An isoleucine near the end of a helix sits at the centre of this binding site, a greasy side chain with acidic residues on either side. The target is a ferredoxin from Leptolyngbya, possibly just one domain of it, and the binder is an antibody Fv. All structures and binding effects here are computed, not measured, and may be mistaken.

Target: MTQSMSLEMQRGLQALTTCKKTCTTTLSYYLHSNTQDRDLSLMCLLRDCAEMCLMSTNLMIDGSEFMGRTFLICAEMCDRCAAACEIYSDDPQMMACAEACHACSQYCSSMGRLSSAYFRRPNFDTFEALVAS

Starting design: VH: QVQLTESGPGLVAPSQSLSITCTVSGFSLSSSSIHWVRQPPGKGLEWLVVIYPNGRTSYNSALKSRLSISKDNSKSQVFLKMNSLQTDDTAMYYCARLGHLVYWGQGTTLTVSS VL: DIELTQSPATLSVTPGDSVSLSCRASQSVGNYLHWYQQKSHESPRLLIKYASQLESGIPSRFSGSGSGTDFTLSINSVETEDFGMYFCQQLWSRPYTFGGGTKLEIK

This is the structural model for those sequences.
Amino acid sequence: MTQSMSLEMQRGLQALTTCKKTCTTTLSYYLHSNTQDRDLSLMCLLRDCAEMCLMSTNLMIDGSEFMGRTFLICAEMCDRCAAACEIYSDDPQMMACAEACHACSQYCSSMGRLSSAYFRRPNFDTFEALVAS
Amino acid sequence: QVQLTESGPGLVAPSQSLSITCTVSGFSLSSSSIHWVRQPPGKGLEWLVVIYPNGRTSYNSALKSRLSISKDNSKSQVFLKMNSLQTDDTAMYYCARLGHLVYWGQGTTLTVSS
Amino acid sequence: DIELTQSPATLSVTPGDSVSLSCRASQSVGNYLHWYQQKSHESPRLLIKYASQLESGIPSRFSGSGSGTDFTLSINSVETEDFGMYFCQQLWSRPYTFGGGTKLEIK
């Protein structure tokens, strides 16, 4: 059980990190490629999704009691961001971002439901290390 | 130069299956998505399905049990299949690029009648 | 599914009149709303994308406005070639639904 949970955390961390990075790079790419008639919803969703992926990563590492609910919100935001990117389906950068958001959403949905059922108290040793740094 | 051309059987009996082909030119299916939309005579437009460049699909849930979409990138063709046809499936069927870029085919008529 | 309600269903006007067509979404679609014109026996023709961006090749008498749930297509000084059906489509969430349409007809 413990080793299985560690593998799920590793996959989740990879999905969150990839999604955060890809949303950030895709926003920069979009801004450099488009100087007029910008899609405000796309820009806001890319930024918001990247911020949510970062927050979710931090809460996962800390073992936060809010991790489960945060993951469900992150999944919803990733789904919205993926849908916005998919409007630009003729752009390979946009489709790569959409796929990263879908992968992240799938993990966050699964982990959010599981974390809600198996909520754990923060690890005291881990918490002391984070506060001391 | 971008073109989408639908071809299908025209007339099909109830309970049979439909297969409609969208042939594209002027762009690559490996880098573009294709949507299917239908329009019953004298009525509005109904979105059916999309297939993305990587092969991922998303279906209108109301029709998902009867629809399937596939493609052959090398032939520049997208295939729509629909099972268990009924008379209310009679419509013009369009393939299209929708979203940021918009291109419609001319459509192909399907009539479901005895 | 996001429902789009277009009003009026039919709009009868004389060429030269200015008109506004409404599209109302059942939930916010941001600016992901496209407007189409469709004439008899033709494929839809894109007029406005992202609520307000005029498509290349479309006359400047067409304009779009709104965001969220309430959208308007405006035609300044309707010309005879403008008569036909007008549809809105949302691209916020699949299924990418269309409105029921507004018929613009000669009075």

Numbering runs sequentially along each chain, without an antibody scheme. The central residue is the target's Ile87. In the starting model, light-chain Tyr32, Tyr50, Leu91 and Tyr96 gather around it, while the heavy chain reaches the target's Glu86, Asp90 and Glu99.

The first round pairs heavy-chain G99I with light-chain W92D, likely giving a far poorer binder than the start. Heavy-chain Gly99 only grazes the target's Ile87, and light-chain Trp92 rests against the target's Arg80. The variant cannot be placed reliably on the target. Isoleucine may crowd a spot that suits glycine, but the two changes cannot be separated.

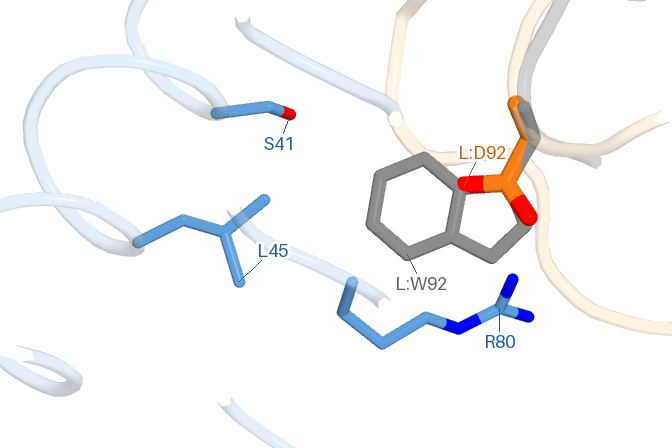
Light-chain W92D, overlaid on the earlier pose near target Ser41, Leu45 and Arg80, with the old side chain gray, the new one orange and target residues blue. Here and below, any dashes link polar atoms that lie close in one sampled model; the description keeps to bonds found in a majority of the models.

Next, heavy-chain Y52T with light-chain Q27T is predicted to be highly detrimental to binding. Heavy-chain Tyr52 lies across the target's Glu86, Ser89 and Met95, whereas light-chain Gln27 has no lasting contact. No dependable pose emerges, and the likelier cause is that threonine is too short to cover the tyrosine's patch.

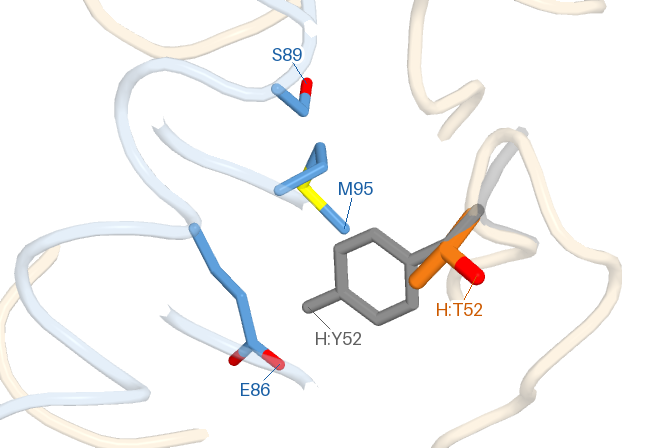
Heavy-chain Y52T, overlaid on the earlier pose beside target Glu86, Ser89 and Met95.

As a result of heavy-chain I34V and light-chain W92G, predicted affinity is neither gained nor lost. Heavy-chain position 34 stays off the target with either residue. Glycine gives up the tryptophan's contact with the target's Arg80, the pose shifts, and contacts with the target's Asp37 and Asp90 lapse elsewhere. The large ring seems dispensable, but the starting design stays.

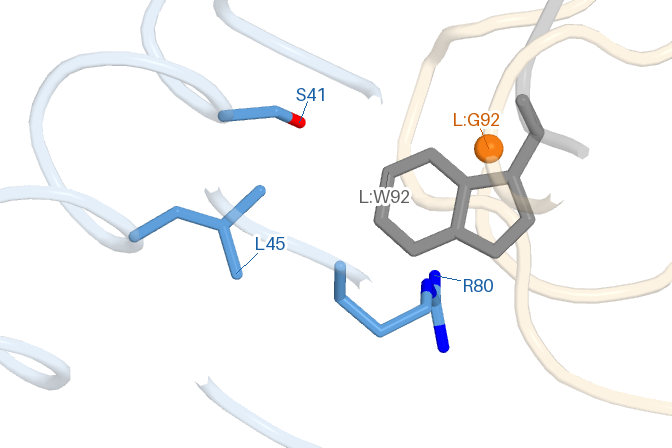
Light-chain W92G with target Ser41, Leu45 and Arg80.

For the heavy-chain H100R variant, we'd expect much weaker binding than the start's. The histidine, in CDR-H3, forms a backbone-to-backbone hydrogen bond with the target's Ile87 and leans on Tyr88. Arginine might seem suited to the target's nearby Asp90, yet it leaves the pose uncertain.

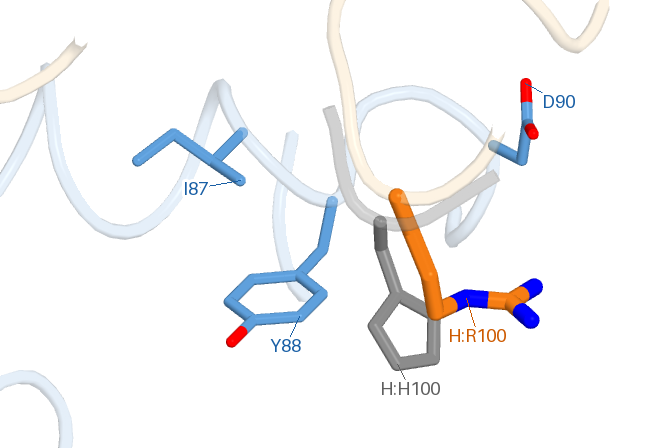
Heavy-chain H100R with target Ile87, Tyr88 and Asp90.

With heavy-chain H100M, predicted affinity also declines steeply, again without a trustworthy pose. Methionine is uncharged, so arginine's charge is unlikely to be the whole problem. Both could in principle make the same backbone bond, which suggests that histidine's compact, polar ring helps seat the loop.

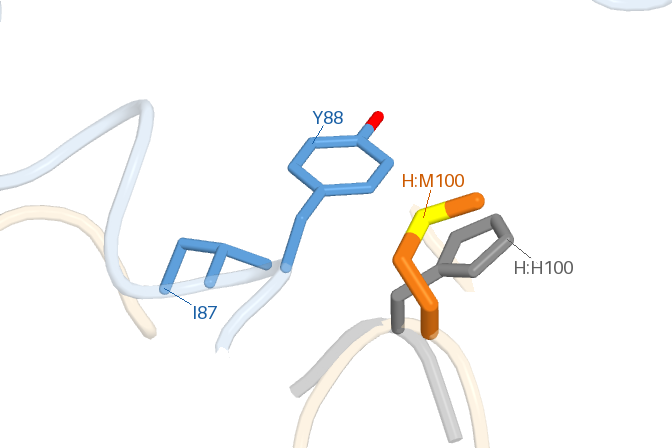
Heavy-chain H100M, overlaid on the earlier pose beside target Ile87 and Tyr88.

Heavy-chain S33T and H100Y with light-chain G30R likely make a far poorer binder. Beforehand, heavy-chain Ser33 hydrogen-bonds to the target's Ser89, and light-chain Gly30 brushes the target's Ser41. Afterwards, the complex cannot be modelled with confidence. Losing the histidine could be enough, although added bulk at the other positions may contribute.

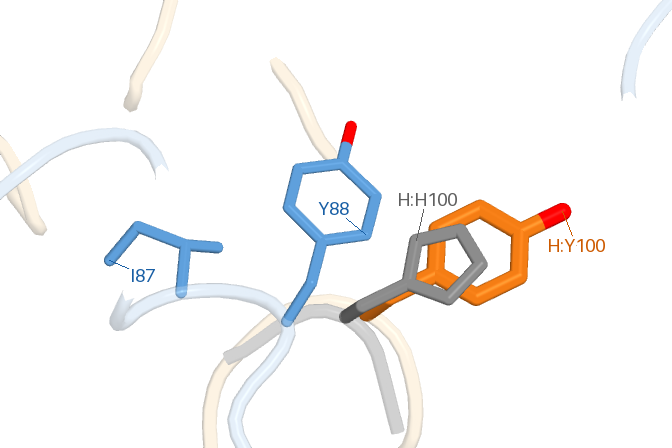
Heavy-chain H100Y, overlaid on the earlier pose beside target Ile87 and Tyr88.

As far as predicted binding goes, light-chain Y50R is beneficial. The tyrosine touches the target's Ile87 and hydrogen-bonds to Tyr88. Arginine gives up the first contact and keeps the second, while adding a salt bridge and packing with the target's Asp39 and a hydrogen bond to the backbone of Asp37. A long, positive side chain plausibly suits this acidic loop, and the variant becomes the best design so far.

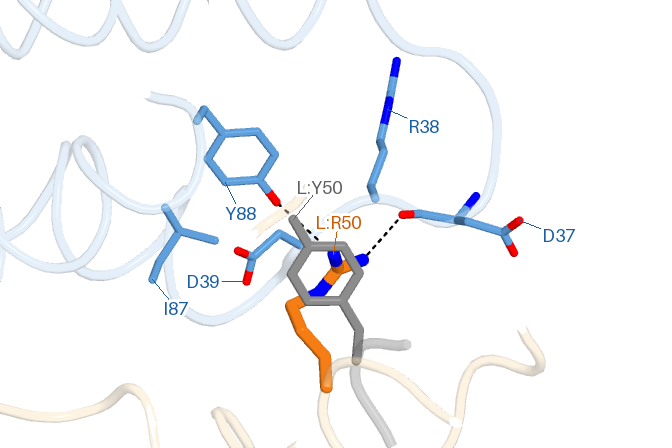
Light-chain Y50R with target Asp37, Arg38, Asp39, Ile87 and Tyr88.

As a result of heavy-chain N54D and R97K with light-chain L91R, much predicted affinity is lost. The original residues respectively hydrogen-bond to the target's Glu99, form a salt bridge with Asp90 and nestle against Ile87. The variant has no reliable pose. Putting an acid beside a glutamate and a charge against an isoleucine both look unfavorable, though neither is tested alone.

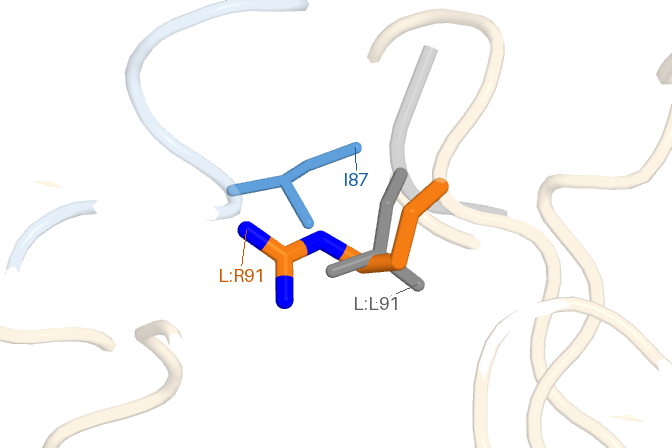
Light-chain L91R with target Ile87.

For heavy-chain S31L with S32H, we'd expect binding far weaker than that of the best design so far. Heavy-chain Ser31 skims the target's Ser89 and Asp90, and heavy-chain Ser32 hydrogen-bonds to Asp90. The larger pair yields no convincing placement, perhaps because CDR-H1 has little room against this target loop.

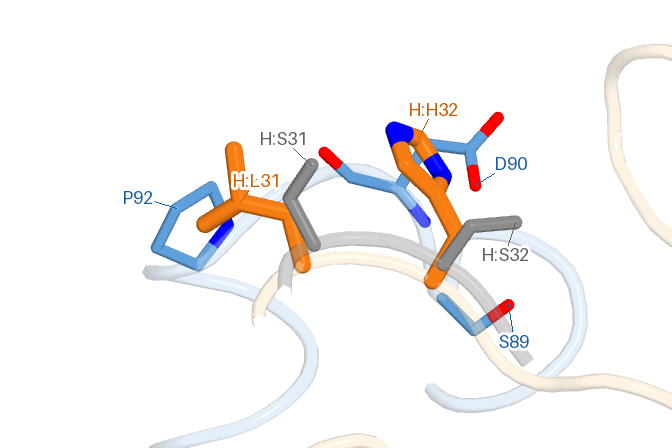
Heavy-chain S31L and S32H, overlaid on the earlier pose near target Ser89, Asp90 and Pro92.

With heavy-chain T57E and light-chain Y96W, predicted affinity improves. Heavy-chain position 57 makes no lasting contact before or after. Light-chain Tyr96 by now only grazes the target's Glu86, whereas tryptophan settles against Ile87. Better cover of that hydrophobic residue is a plausible explanation, though the changes are not separated. Both carry forward, even though light-chain Arg50 loses its salt bridge to the target's Asp39.

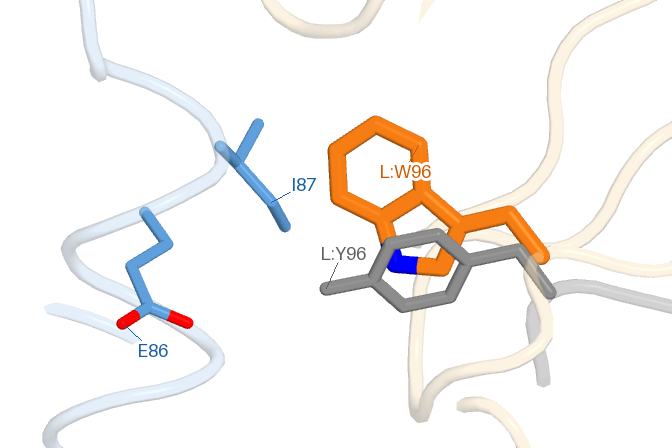
Light-chain Y96W with target Glu86 and Ile87.

Light-chain W92G, this time alone, is likely on par with the best design so far. The ring's packing against the target's Arg80 goes, but a backbone hydrogen bond to that residue remains, and light-chain Ser28 adds another. At the target's Asp90, heavy-chain His100 gains a bond while heavy-chain Ser32 and Arg97 lose theirs. Gains and losses appear to cancel, and the change is not kept.

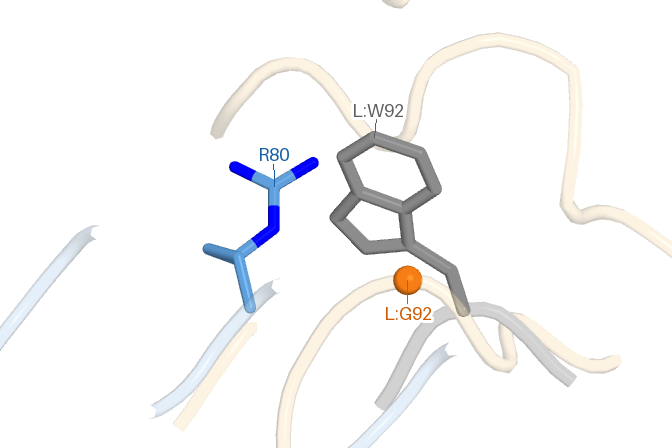
Light-chain W92G with target Arg80.

In the next round, heavy-chain R56I is predicted to be detrimental. The arginine forms salt bridges with the target's Glu86 and Glu99 and hydrogen-bonds to His102. Isoleucine, shorter and nonpolar, holds no steady contact at all. This acidic patch appears to reward both reach and positive charge.

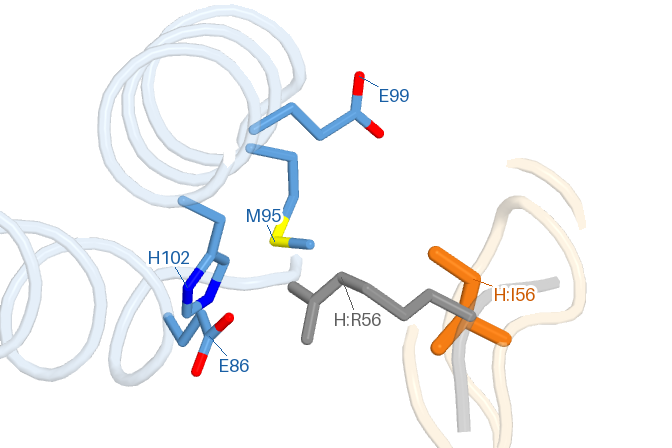
Heavy-chain R56I with target Glu86, Met95, Glu99 and His102.

As a result of heavy-chain S32A and Y52R with light-chain W92G, predicted affinity is gained. Heavy-chain Arg52 keeps the tyrosine's packing against the target's Glu86 and Met95, drops Ser89, and turns a hydrogen bond with Glu86 into a salt bridge. Unlike threonine, it offers length as well as a complementary charge, which may explain the gain, though it is not isolated. Heavy-chain Ala32 loses the serine's bond to the target's Asp90, and heavy-chain His100 now bonds there while the Arg97 salt bridge lapses. Light-chain Gly92 retains the backbone bond to the target's Arg80, and neighboring Ser93 gains a bond to the target's Asp79. All three changes carry forward.

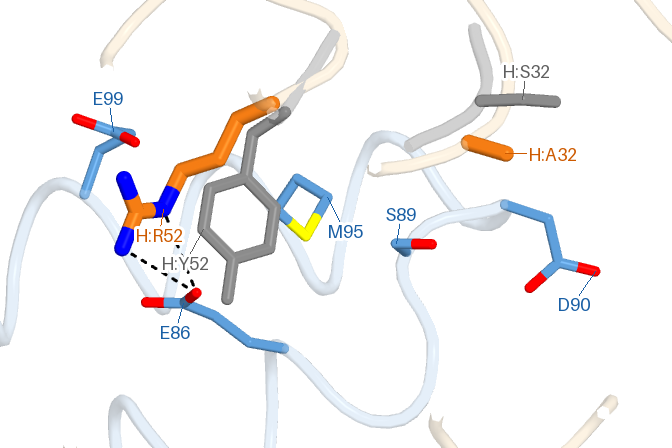
Heavy-chain Y52R and S32A with target Glu86, Ser89, Asp90, Met95 and Glu99.

For the heavy-chain L98A variant, we'd expect much weaker binding than that of the best design so far. The leucine only brushes the target's Ile87, and alanine only brushes Ser89, so direct contacts explain little. Elsewhere, heavy-chain Ser33, heavy-chain His100 and light-chain Arg50 lose hydrogen bonds to the target, although heavy-chain Arg97 regains its salt bridge. The leucine may brace the binding loops from within.

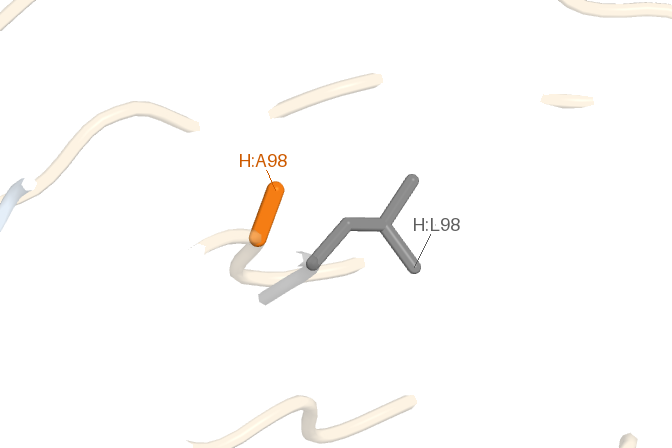
Heavy-chain L98A, with no target residue close enough to be drawn.

With light-chain G30Q and G92W, predicted affinity declines sharply. Where glycine only grazed the target's Arg80, glutamine hydrogen-bonds to Ser41. The restored tryptophan lies against the target's Leu45 and Arg80 but lacks the backbone bond to Arg80, and bonds to Asp79, Ser89 and Asp90 disappear elsewhere. Since tryptophan and glycine performed alike earlier, the glutamine or the combined bulk may be responsible. New local contacts need not improve the whole interface.

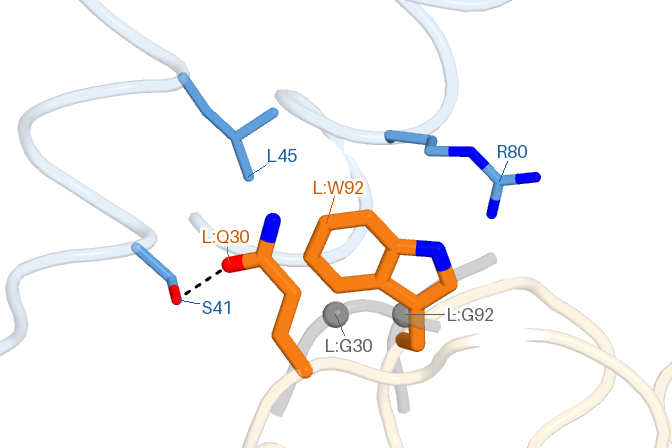
Light-chain G92W and G30Q with target Ser41, Leu45 and Arg80.

The best design overall carries heavy-chain S32A, Y52R and T57E with light-chain Y50R, W92G and Y96W. It is predicted to bind far better than the start, with a confidently modelled interface.

Final design: VH: QVQLTESGPGLVAPSQSLSITCTVSGFSLSSASIHWVRQPPGKGLEWLVVIRPNGRESYNSALKSRLSISKDNSKSQVFLKMNSLQTDDTAMYYCARLGHLVYWGQGTTLTVSS VL: DIELTQSPATLSVTPGDSVSLSCRASQSVGNYLHWYQQKSHESPRLLIKRASQLESGIPSRFSGSGSGTDFTLSINSVETEDFGMYFCQQLGSRPWTFGGGTKLEIK

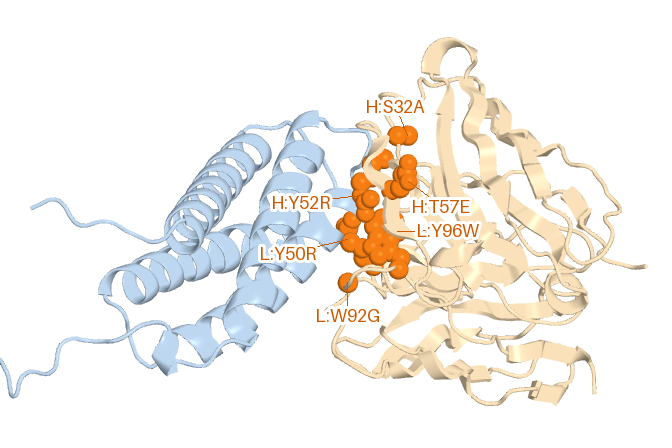
The whole final complex, with the target pale blue, the binder pale orange and side chains that differ from the start as orange spheres.

The predictions favor a hydrophobic cradle for the target's Ile87, built from light-chain Tyr32, Leu91 and Trp96, with heavy-chain His100 gripping its backbone and reaching Tyr88 and Asp90. Around that centre, they favor long, positive side chains facing the target's acids: heavy-chain Arg52 at Glu86, heavy-chain Arg56 at Glu86 and Glu99, light-chain Arg94 at Asp79 and Glu86, and light-chain Arg50 at the loop holding Asp37 and Asp39. Light-chain position 92 can bond to the target's Arg80 through its backbone and needs no large side chain.

They disfavor replacing heavy-chain His100, trimming heavy-chain Leu98, or putting a short, nonpolar residue at heavy-chain position 56. On weaker evidence from combined changes, they also argue against shortening heavy-chain position 52, placing a charge at light-chain position 91, or adding bulk at heavy-chain positions 31, 32 and 99 or light-chain position 30.